# Side-chain replacements in an antibody Fv against an Arm DNA-binding domain

Target, an Arm DNA-binding domain-containing protein from Burkholderiaceae: MAKVNFTAARVEAHRCEQGKSQSFLWDSKTPGLGLRATTGGAKSYIFQGKIHGSTVRITIGDPRSWTIDQAQERARSLQTLIDSGVDPREQEAEQKAAHEARQAAKRRQDVTVGEAWEHYLEHLRTKISPKTKKPRSRTVS

Starting Fv: VH: QVQLQESGPELVKPGASVKISCKASGYDLFLDWASWVKQSNGKSLEWIGIIDDVNDETNYNQKFKGKATLTVDQASSTAYMQLNSLTSEDSAVYYCVRSESYYFYTFYWGQGTTLTVSS VL: DIVLTQSPSSIYASLGERVTLTCKASQDIRRHLNWFQQKPGKSPKTLIYRASVLEDGVPSRFSGGGSGQDYSLTISSLEFEDIGIYYCLQSYTYPYTFGGGTRLEIK

The two are predicted to dock like this:
Amino acid sequence: MAKVNFTAARVEAHRCEQGKSQSFLWDSKTPGLGLRATTGGAKSYIFQGKIHGSTVRITIGDPRSWTIDQAQERARSLQTLIDSGVDPREQEAEQKAAHEARQAAKRRQDVTVGEAWEHYLEHLRTKISPKTKKPRSRTVS
Amino acid sequence: QVQLQESGPELVKPGASVKISCKASGYDLFLDWASWVKQSNGKSLEWIGIIDDVNDETNYNQKFKGKATLTVDQASSTAYMQLNSLTSEDSAVYYCVRSESYYFYTFYWGQGTTLTVSS
Amino acid sequence: DIVLTQSPSSIYASLGERVTLTCKASQDIRRHLNWFQQKPGKSPKTLIYRASVLEDGVPSRFSGGGSGQDYSLTISSLEFEDIGIYYCLQSYTYPYTFGGGTRLEIK
């Protein structure tokens, strides 16, 4: 893929090429770091890497909220995880599951035998279901 | 909402080639991968291959190397599968399946394209 | 190639019954397992991905579980609309492979 040095001017100017649904710039300084632009004008930094021979793309963030240096640092950390045999997608899912398990354990401790409103707390727990699927639009503004 | 529209049914003669299309639409997701699945006799499902429509990289199931060729047209958000040297064994329903490999491994299915290879 | 073995091949069950389908992989697939439902005359529809995550719009009576080589799909209370064939798919390594399916019917 063609690569360029990311600069604030290039990031700001990047637009989806006419006739395409999306266009990418790839950073020459930081392997795997890209900037995606859509026809609608949304932009996001992404990381592209290989896991078990498969290409993966991970959204980093919106350039309105992320500096180039921040995006480059995140891309390097993602590549380091992959190089050490860690799938960042699995790691994030495992961390989220562990956090939710700790929160559920705390709620069980707070809802002990004899507590008032045990019926209401149990009803609330069955309605509060963690969503482990990412919001669909993380890479779409 | 993601919508995948495949091209219509095909009736073709043995030895011919066919090109099936799959157009993606929807504002909420980036569906950078297009896969194709063969369903024979309304039961068994076989993964044919996958194409990355960002870099045109492909991975084929060895059973379909030489039979299927996957391409994409980014401008129209359309994936294509060409099937060559058709025989009656190629008669099946073919699904396009698009995915985002972010950290969701979910899959979106087209409506299917029925291919009938008959003399 | 990773082989997925689904069992049973067919289920006859009554309305309201709890139903469990299994999918066994020939090796550890690290929860990269997906479940699809194919209703008669329709294309497959994703129910569950990453072994246990419900796709948006799927009724809460569906749940998935398992790890390593052993995975399951449970329907807590069977309804008429659940008739169809259920397939598992591993998306851990290429080539992706499907199980043979489990046909679910009402008594």

The site spans target strands carrying Gln22, Phe24, Arg36, Lys50 and Thr55 to Thr59, a helix carrying Arg89, Glu90 and Glu92, and nearby loops. Acidic residues in CDR-H1 and CDR-H2 face the basic strands, while CDR-L1 meets the helix.

All structures and binding changes come from a model's prediction for each variant, not from measurement. Each step is compared with the parent sequence, the best design so far. Binder residues are marked VH or VL and numbered sequentially along each chain; unmarked residues belong to the target.

## Step 1. VH Tyr103→Pro / Phe104→Tyr

With both CDR-H3 replacements, predicted affinity rises. VH Tyr103 lay against Glu92 and hydrogen-bonded to Lys134, whereas the proline only grazes Thr59. VH position 104 loses its faint contact with Thr132 to Lys134. In the shifted pose, VH Tyr102 gains a main-chain hydrogen bond with Thr59. Proline may stiffen the loop in a shape suited to that pairing, but the two replacements cannot be separated. Both enter the parent sequence.

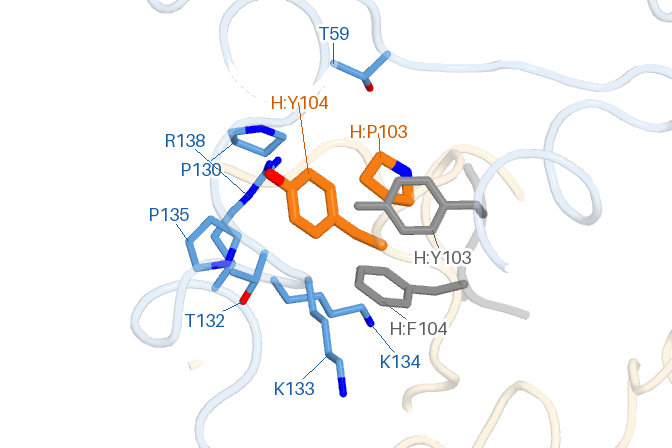
VH Tyr103→Pro / Phe104→Tyr near target Thr59 and Lys134, with old side chains gray, new ones orange and target residues blue. Here and below, any dashes link polar atoms that lie close in one sampled model; the text follows the consensus of the predictions, so the two can differ.

## Step 2. VH Glu57→Tyr

This CDR-H2 variant is predicted to bind far more weakly. The glutamate forms a salt bridge with Lys50 and a hydrogen bond to Thr55; with tyrosine, the model cannot place the Fv reliably. Lost charge pairing and added bulk are both plausible causes. The glutamate stays.

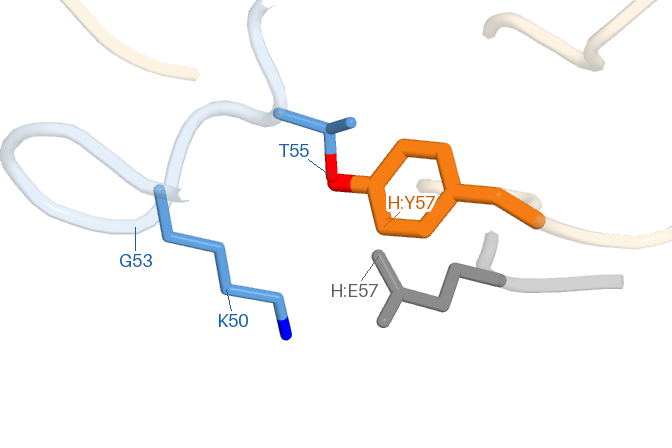
VH Glu57→Tyr with target Lys50 and Thr55.

## Step 3. VH Glu100→His

Predicted affinity is essentially unchanged. Neither side chain holds a consistent contact from this CDR-H3 position. The Fv moves and VL Arg50 comes against Glu90, without evident benefit. The replacement is not kept.

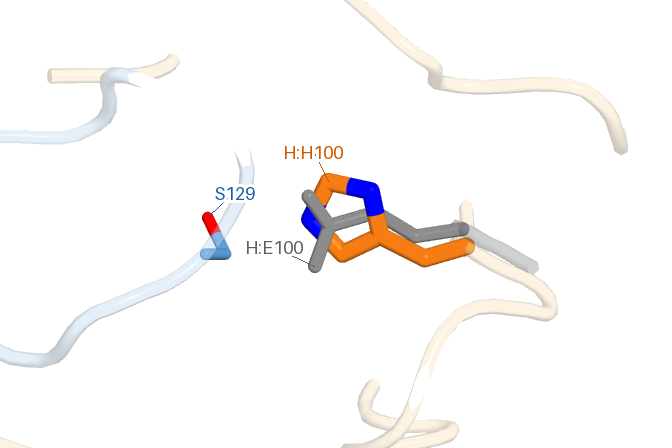
VH Glu100→His near target Ser129, with the old binder laid onto the new pose.

## Step 4. VH Glu57→Tyr / Pro103→Tyr

The pair scores far below the parent sequence in predicted binding, and its pose is uncertain. The glutamate that held Lys50 and Thr55 is gone, as is the proline beside Thr59. VH Glu57→Tyr alone produces a large drop, so restoring VH Tyr103 evidently offers no rescue. Neither is kept.

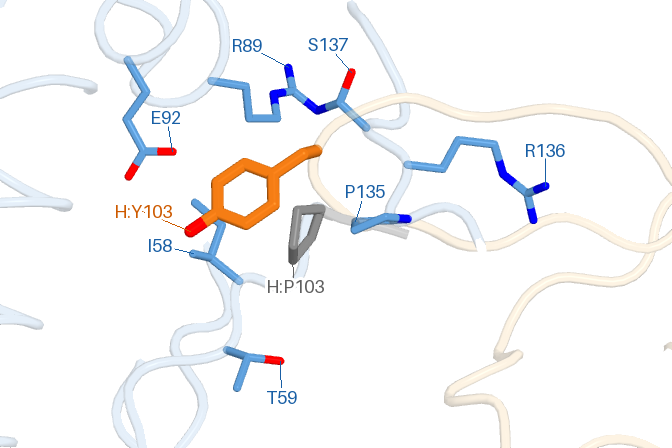
VH Pro103→Tyr with target Thr59, Arg89 and Glu92.

## Step 5. VH Tyr102→Phe

Removing this CDR-H3 hydroxyl leaves predicted affinity about level. The ring still rests against Ile58 and Arg89, and the main-chain bond with Thr59 survives, although the one with Arg57 does not. The hydroxyl appears dispensable in this setting. The parent sequence retains tyrosine.

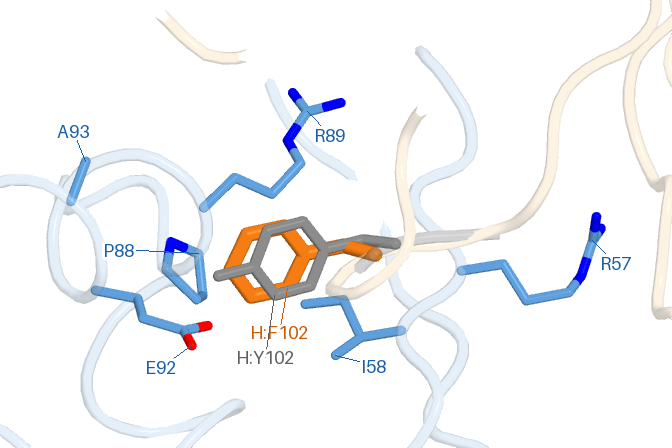
VH Tyr102→Phe with target Arg57, Ile58 and Arg89.

## Step 6. VL Glu55→Ala

By the model, this variant is about as likely to bind as the parent sequence. Neither residue at this CDR-L2 position engages the target. A change of pose lets VH Asn55 hydrogen-bond to Thr55, to no net effect. The alanine is dropped.

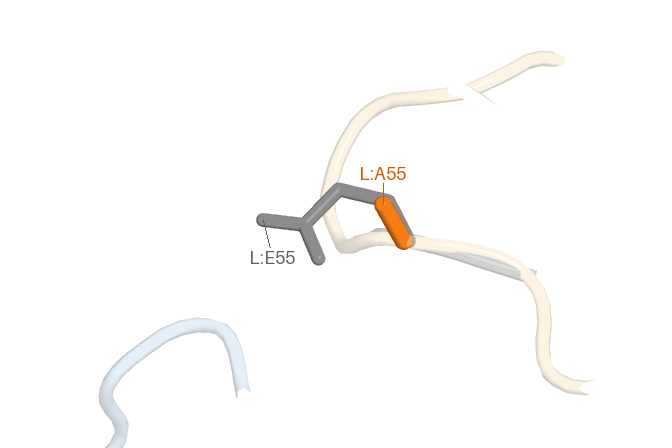
VL Glu55→Ala, with the old binder laid onto the new pose and no target residue close enough to draw.

## Step 7. VH Glu57→Trp

Predicted affinity falls sharply. As with tyrosine, no dependable pose emerges once the glutamate bonded to Lys50 and Thr55 is removed. A large neutral ring seems a poor substitute for a carboxylate here, and the parent sequence stands.

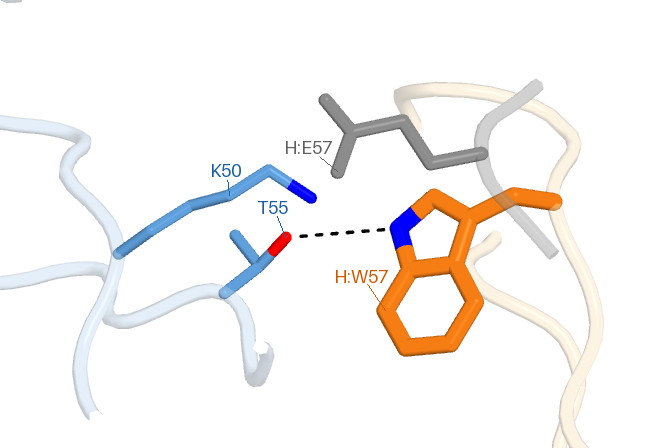
VH Glu57→Trp with target Lys50 and Thr55.

## Step 8. VL His32→Trp

The tryptophan variant is predicted to bind more tightly. In CDR-L1, histidine touched and hydrogen-bonded to Glu90. Tryptophan keeps both interactions and also covers Arg89. The indole probably suits this helix because it combines a hydrogen-bond donor with a broad face for the arginine to lie on. The pose also adjusts, bringing VH Asp28 against Gly40. VL Trp32 is carried forward.

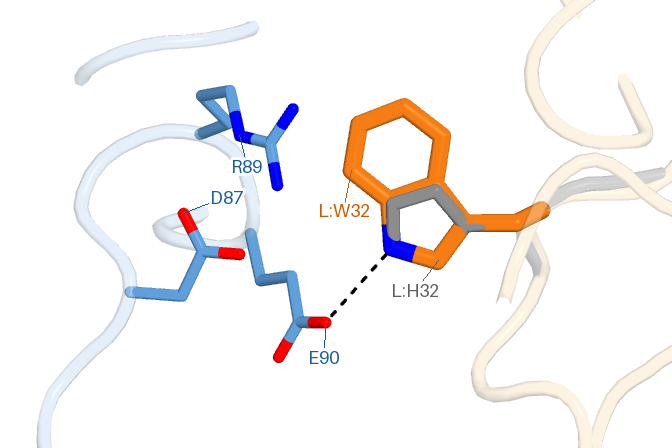
VL His32→Trp with target Arg89 and Glu90, the old binder laid onto the new pose.

## Step 9. VH Leu29→Tyr

There is no clear change in predicted binding. This CDR-H1 leucine only brushes Thr38, and tyrosine meets Gln22 and Arg36 just as lightly. VH Ser101 loses its hydrogen bond to Arg36 at no apparent cost. Leucine remains.

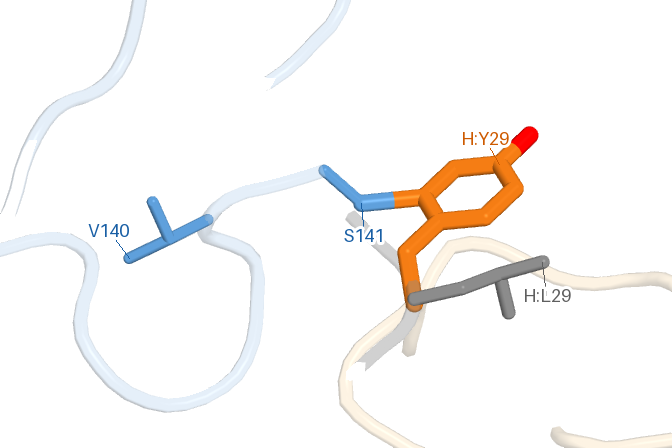
VH Leu29→Tyr near target Val140 and Ser141.

## Step 10. VH Asp32→Glu / Asn55→Gly

Predicted affinity is much lower. VH Asp32 bridged Arg36 and Arg57 and hydrogen-bonded to Gln22; the longer glutamate keeps only Arg36. Glycine gives up the asparagine's marginal contacts with Gln48, Thr55 and Arg57.

VH Asp53 takes over Gln22 and Arg57 as the Fv shifts, but VH Asp28 leaves Thr38 and Gly40, and VH Val54 leaves Arg57. Disruption of the VH Asp32 network is a likely cause, though glycine may contribute by loosening CDR-H2. Both replacements are discarded.

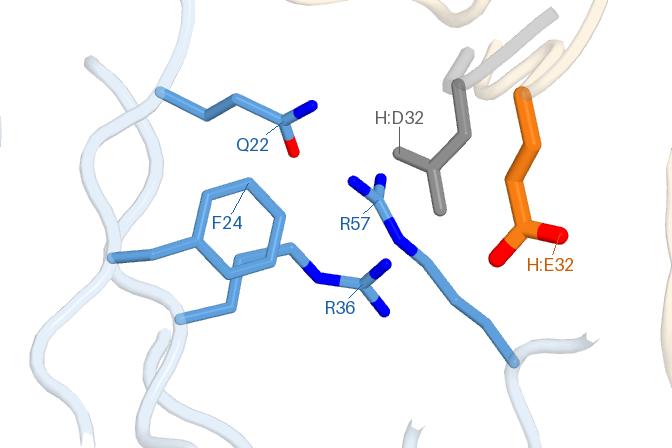
VH Asp32→Glu with target Gln22, Arg36 and Arg57.

## Step 11. VH Asp52→Glu / Tyr102→Phe

By the model, this variant is far less likely to bind. The CDR-H2 glutamate preserves the salt bridge with Arg57 and adds contact with Thr55, but VH Val54 separates from Arg57. VH Phe102 keeps only Ile58, losing Arg89, the main-chain pairing with Arg57 and Thr59, and hydrogen bonds to the backbone of Glu94 and Gln95.

Phenylalanine was tolerated in an earlier parent sequence, so suspicion falls on the glutamate, although this step does not isolate it. Neither is retained.

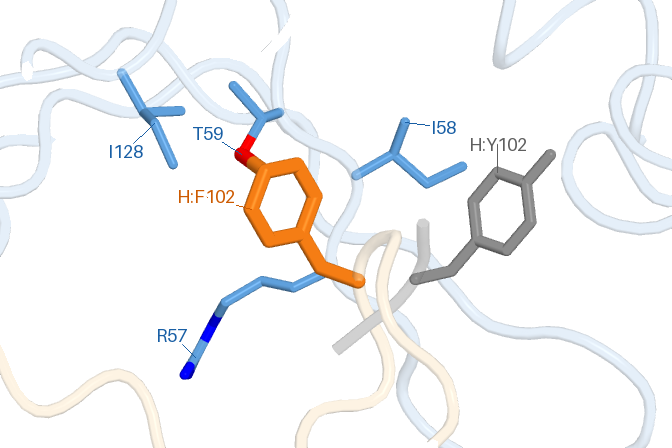
VH Tyr102→Phe with target Arg57, Ile58 and Thr59, the old binder laid onto the new pose.

## Step 12. VH Tyr27→Glu

Predicted affinity holds roughly steady. The CDR-H1 tyrosine only skims Gly40, and glutamate makes no lasting contact. A salt bridge appears between VL Arg50 and Glu94 in the altered pose, without a net gain. Tyrosine is kept.

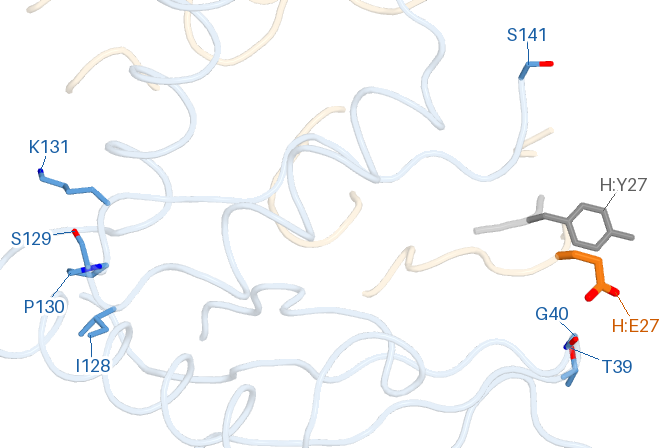
VH Tyr27→Glu near target Thr39 and Gly40.

## Step 13. VH Phe30→Thr

Predicted affinity is higher. The CDR-H1 phenylalanine lay across Arg36 and Thr38, while threonine touches only Arg36, so local contacts do not explain the gain. The smaller side chain may let the Fv settle differently: VH Tyr102 now hydrogen-bonds to Glu92, and VH Tyr104 reaches Arg138. In exchange, VH Asp28 loses its packing against Gly40, and VH Ser101 its bond to Arg36. VH Thr30 joins the parent sequence.

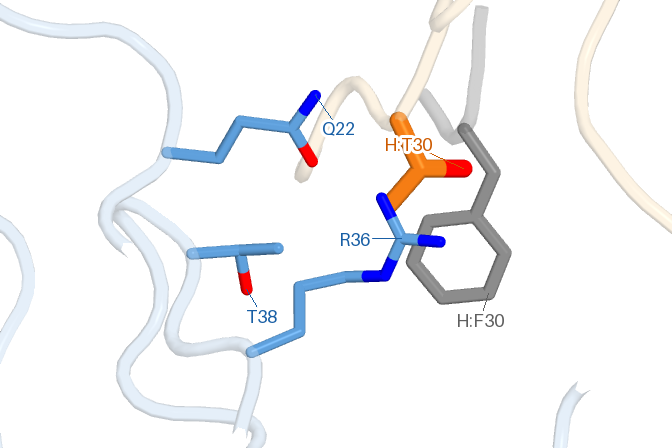
VH Phe30→Thr with target Arg36 and Thr38, the old binder laid onto the new pose.

## Step 14. VH Asp52→Glu

On its own, this replacement lowers predicted affinity greatly. The salt bridge with Arg57 persists, but VH Val54 loses Arg57, VH Tyr102 loses its main-chain bond with Thr59, and VH Tyr104 loses Arg138. The extra methylene probably preserves the charge pair at the price of displacing the Fv, which also fits step 11. Aspartate stays.

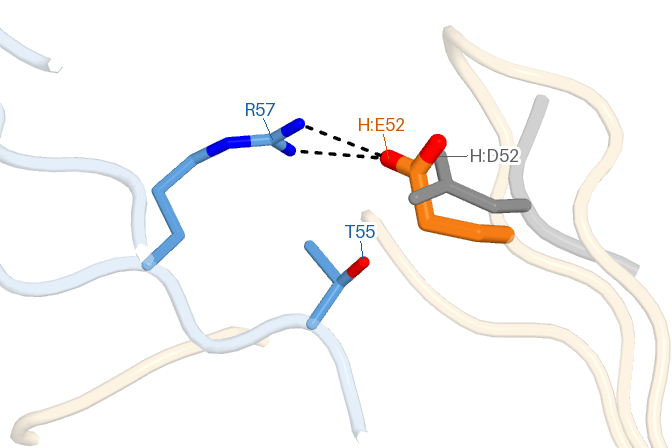
VH Asp52→Glu with target Thr55 and Arg57.

## Step 15. VH Asn55→Thr

The variant scores about the same as the parent sequence in predicted binding. Threonine trades faint contacts with Gln48, Thr55 and Arg57 for contact with Met1. The asparagine side chain thus seems to contribute little. The replacement is not adopted.

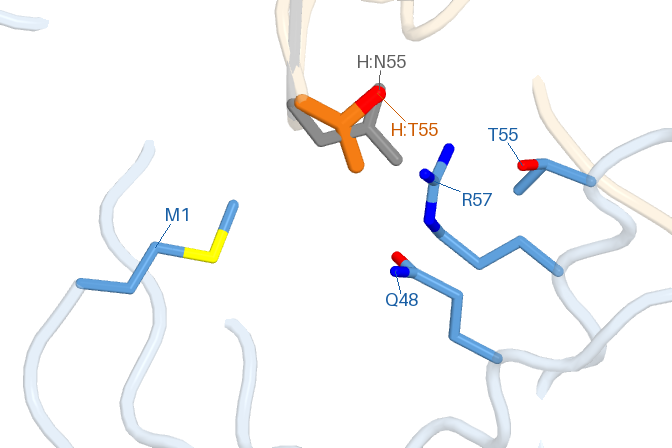
VH Asn55→Thr with target Met1, Gln48, Thr55 and Arg57.

## The resulting design

The best design comes from step 13 and carries VH Phe30→Thr / Tyr103→Pro / Phe104→Tyr and VL His32→Trp. Its predicted affinity is far higher than that of the starting Fv, and the model is confident in its interface.

Final Fv: VH: QVQLQESGPELVKPGASVKISCKASGYDLTLDWASWVKQSNGKSLEWIGIIDDVNDETNYNQKFKGKATLTVDQASSTAYMQLNSLTSEDSAVYYCVRSESYPYYTFYWGQGTTLTVSS VL: DIVLTQSPSSIYASLGERVTLTCKASQDIRRWLNWFQQKPGKSPKTLIYRASVLEDGVPSRFSGGGSGQDYSLTISSLEFEDIGIYYCLQSYTYPYTFGGGTRLEIK

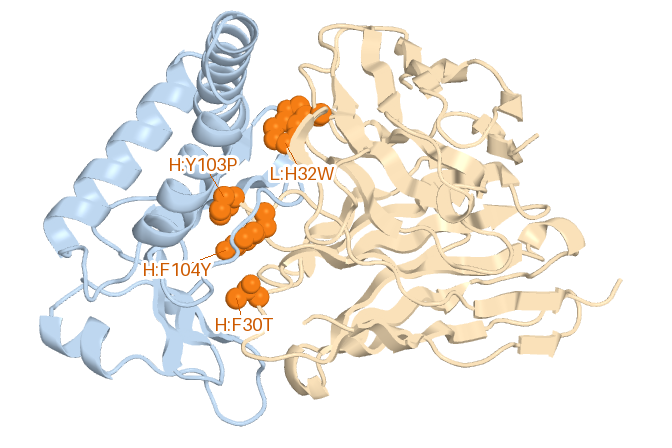
The whole final complex, with the target pale blue, the binder pale orange and side chains that differ from the start as orange spheres.

## What the predictions favor

Against the basic strands, the predictions favor carboxylates of the right length. VH Asp32 serves Gln22, Arg36 and Arg57; VH Asp52 pairs with Arg57; and VH Glu57 holds Lys50 and Thr55. Nonpolar VH Val54 and Trp33 sit alongside, against Phe24 and Thr55 respectively. At VH position 30, small threonine is preferred to phenylalanine.

CDR-H3 does best with an aromatic residue at VH position 102, lying against Ile58 and Arg89 while its main chain pairs with the target strand. VH Pro103 and Tyr104 are favored as a pair. At the helix, VL Trp32 supplies both a broad ring for Arg89 and a donor for Glu90, which also forms a salt bridge with VL Arg30.

The predictions argue against large aromatics at VH position 57 and against lengthening VH Asp52. Lengthening VH Asp32 is also suspect, though tested only alongside another replacement. The single replacements at VH positions 27, 29, 55 and 100 and VL position 55, which made little contact when tested, bring no predicted gain.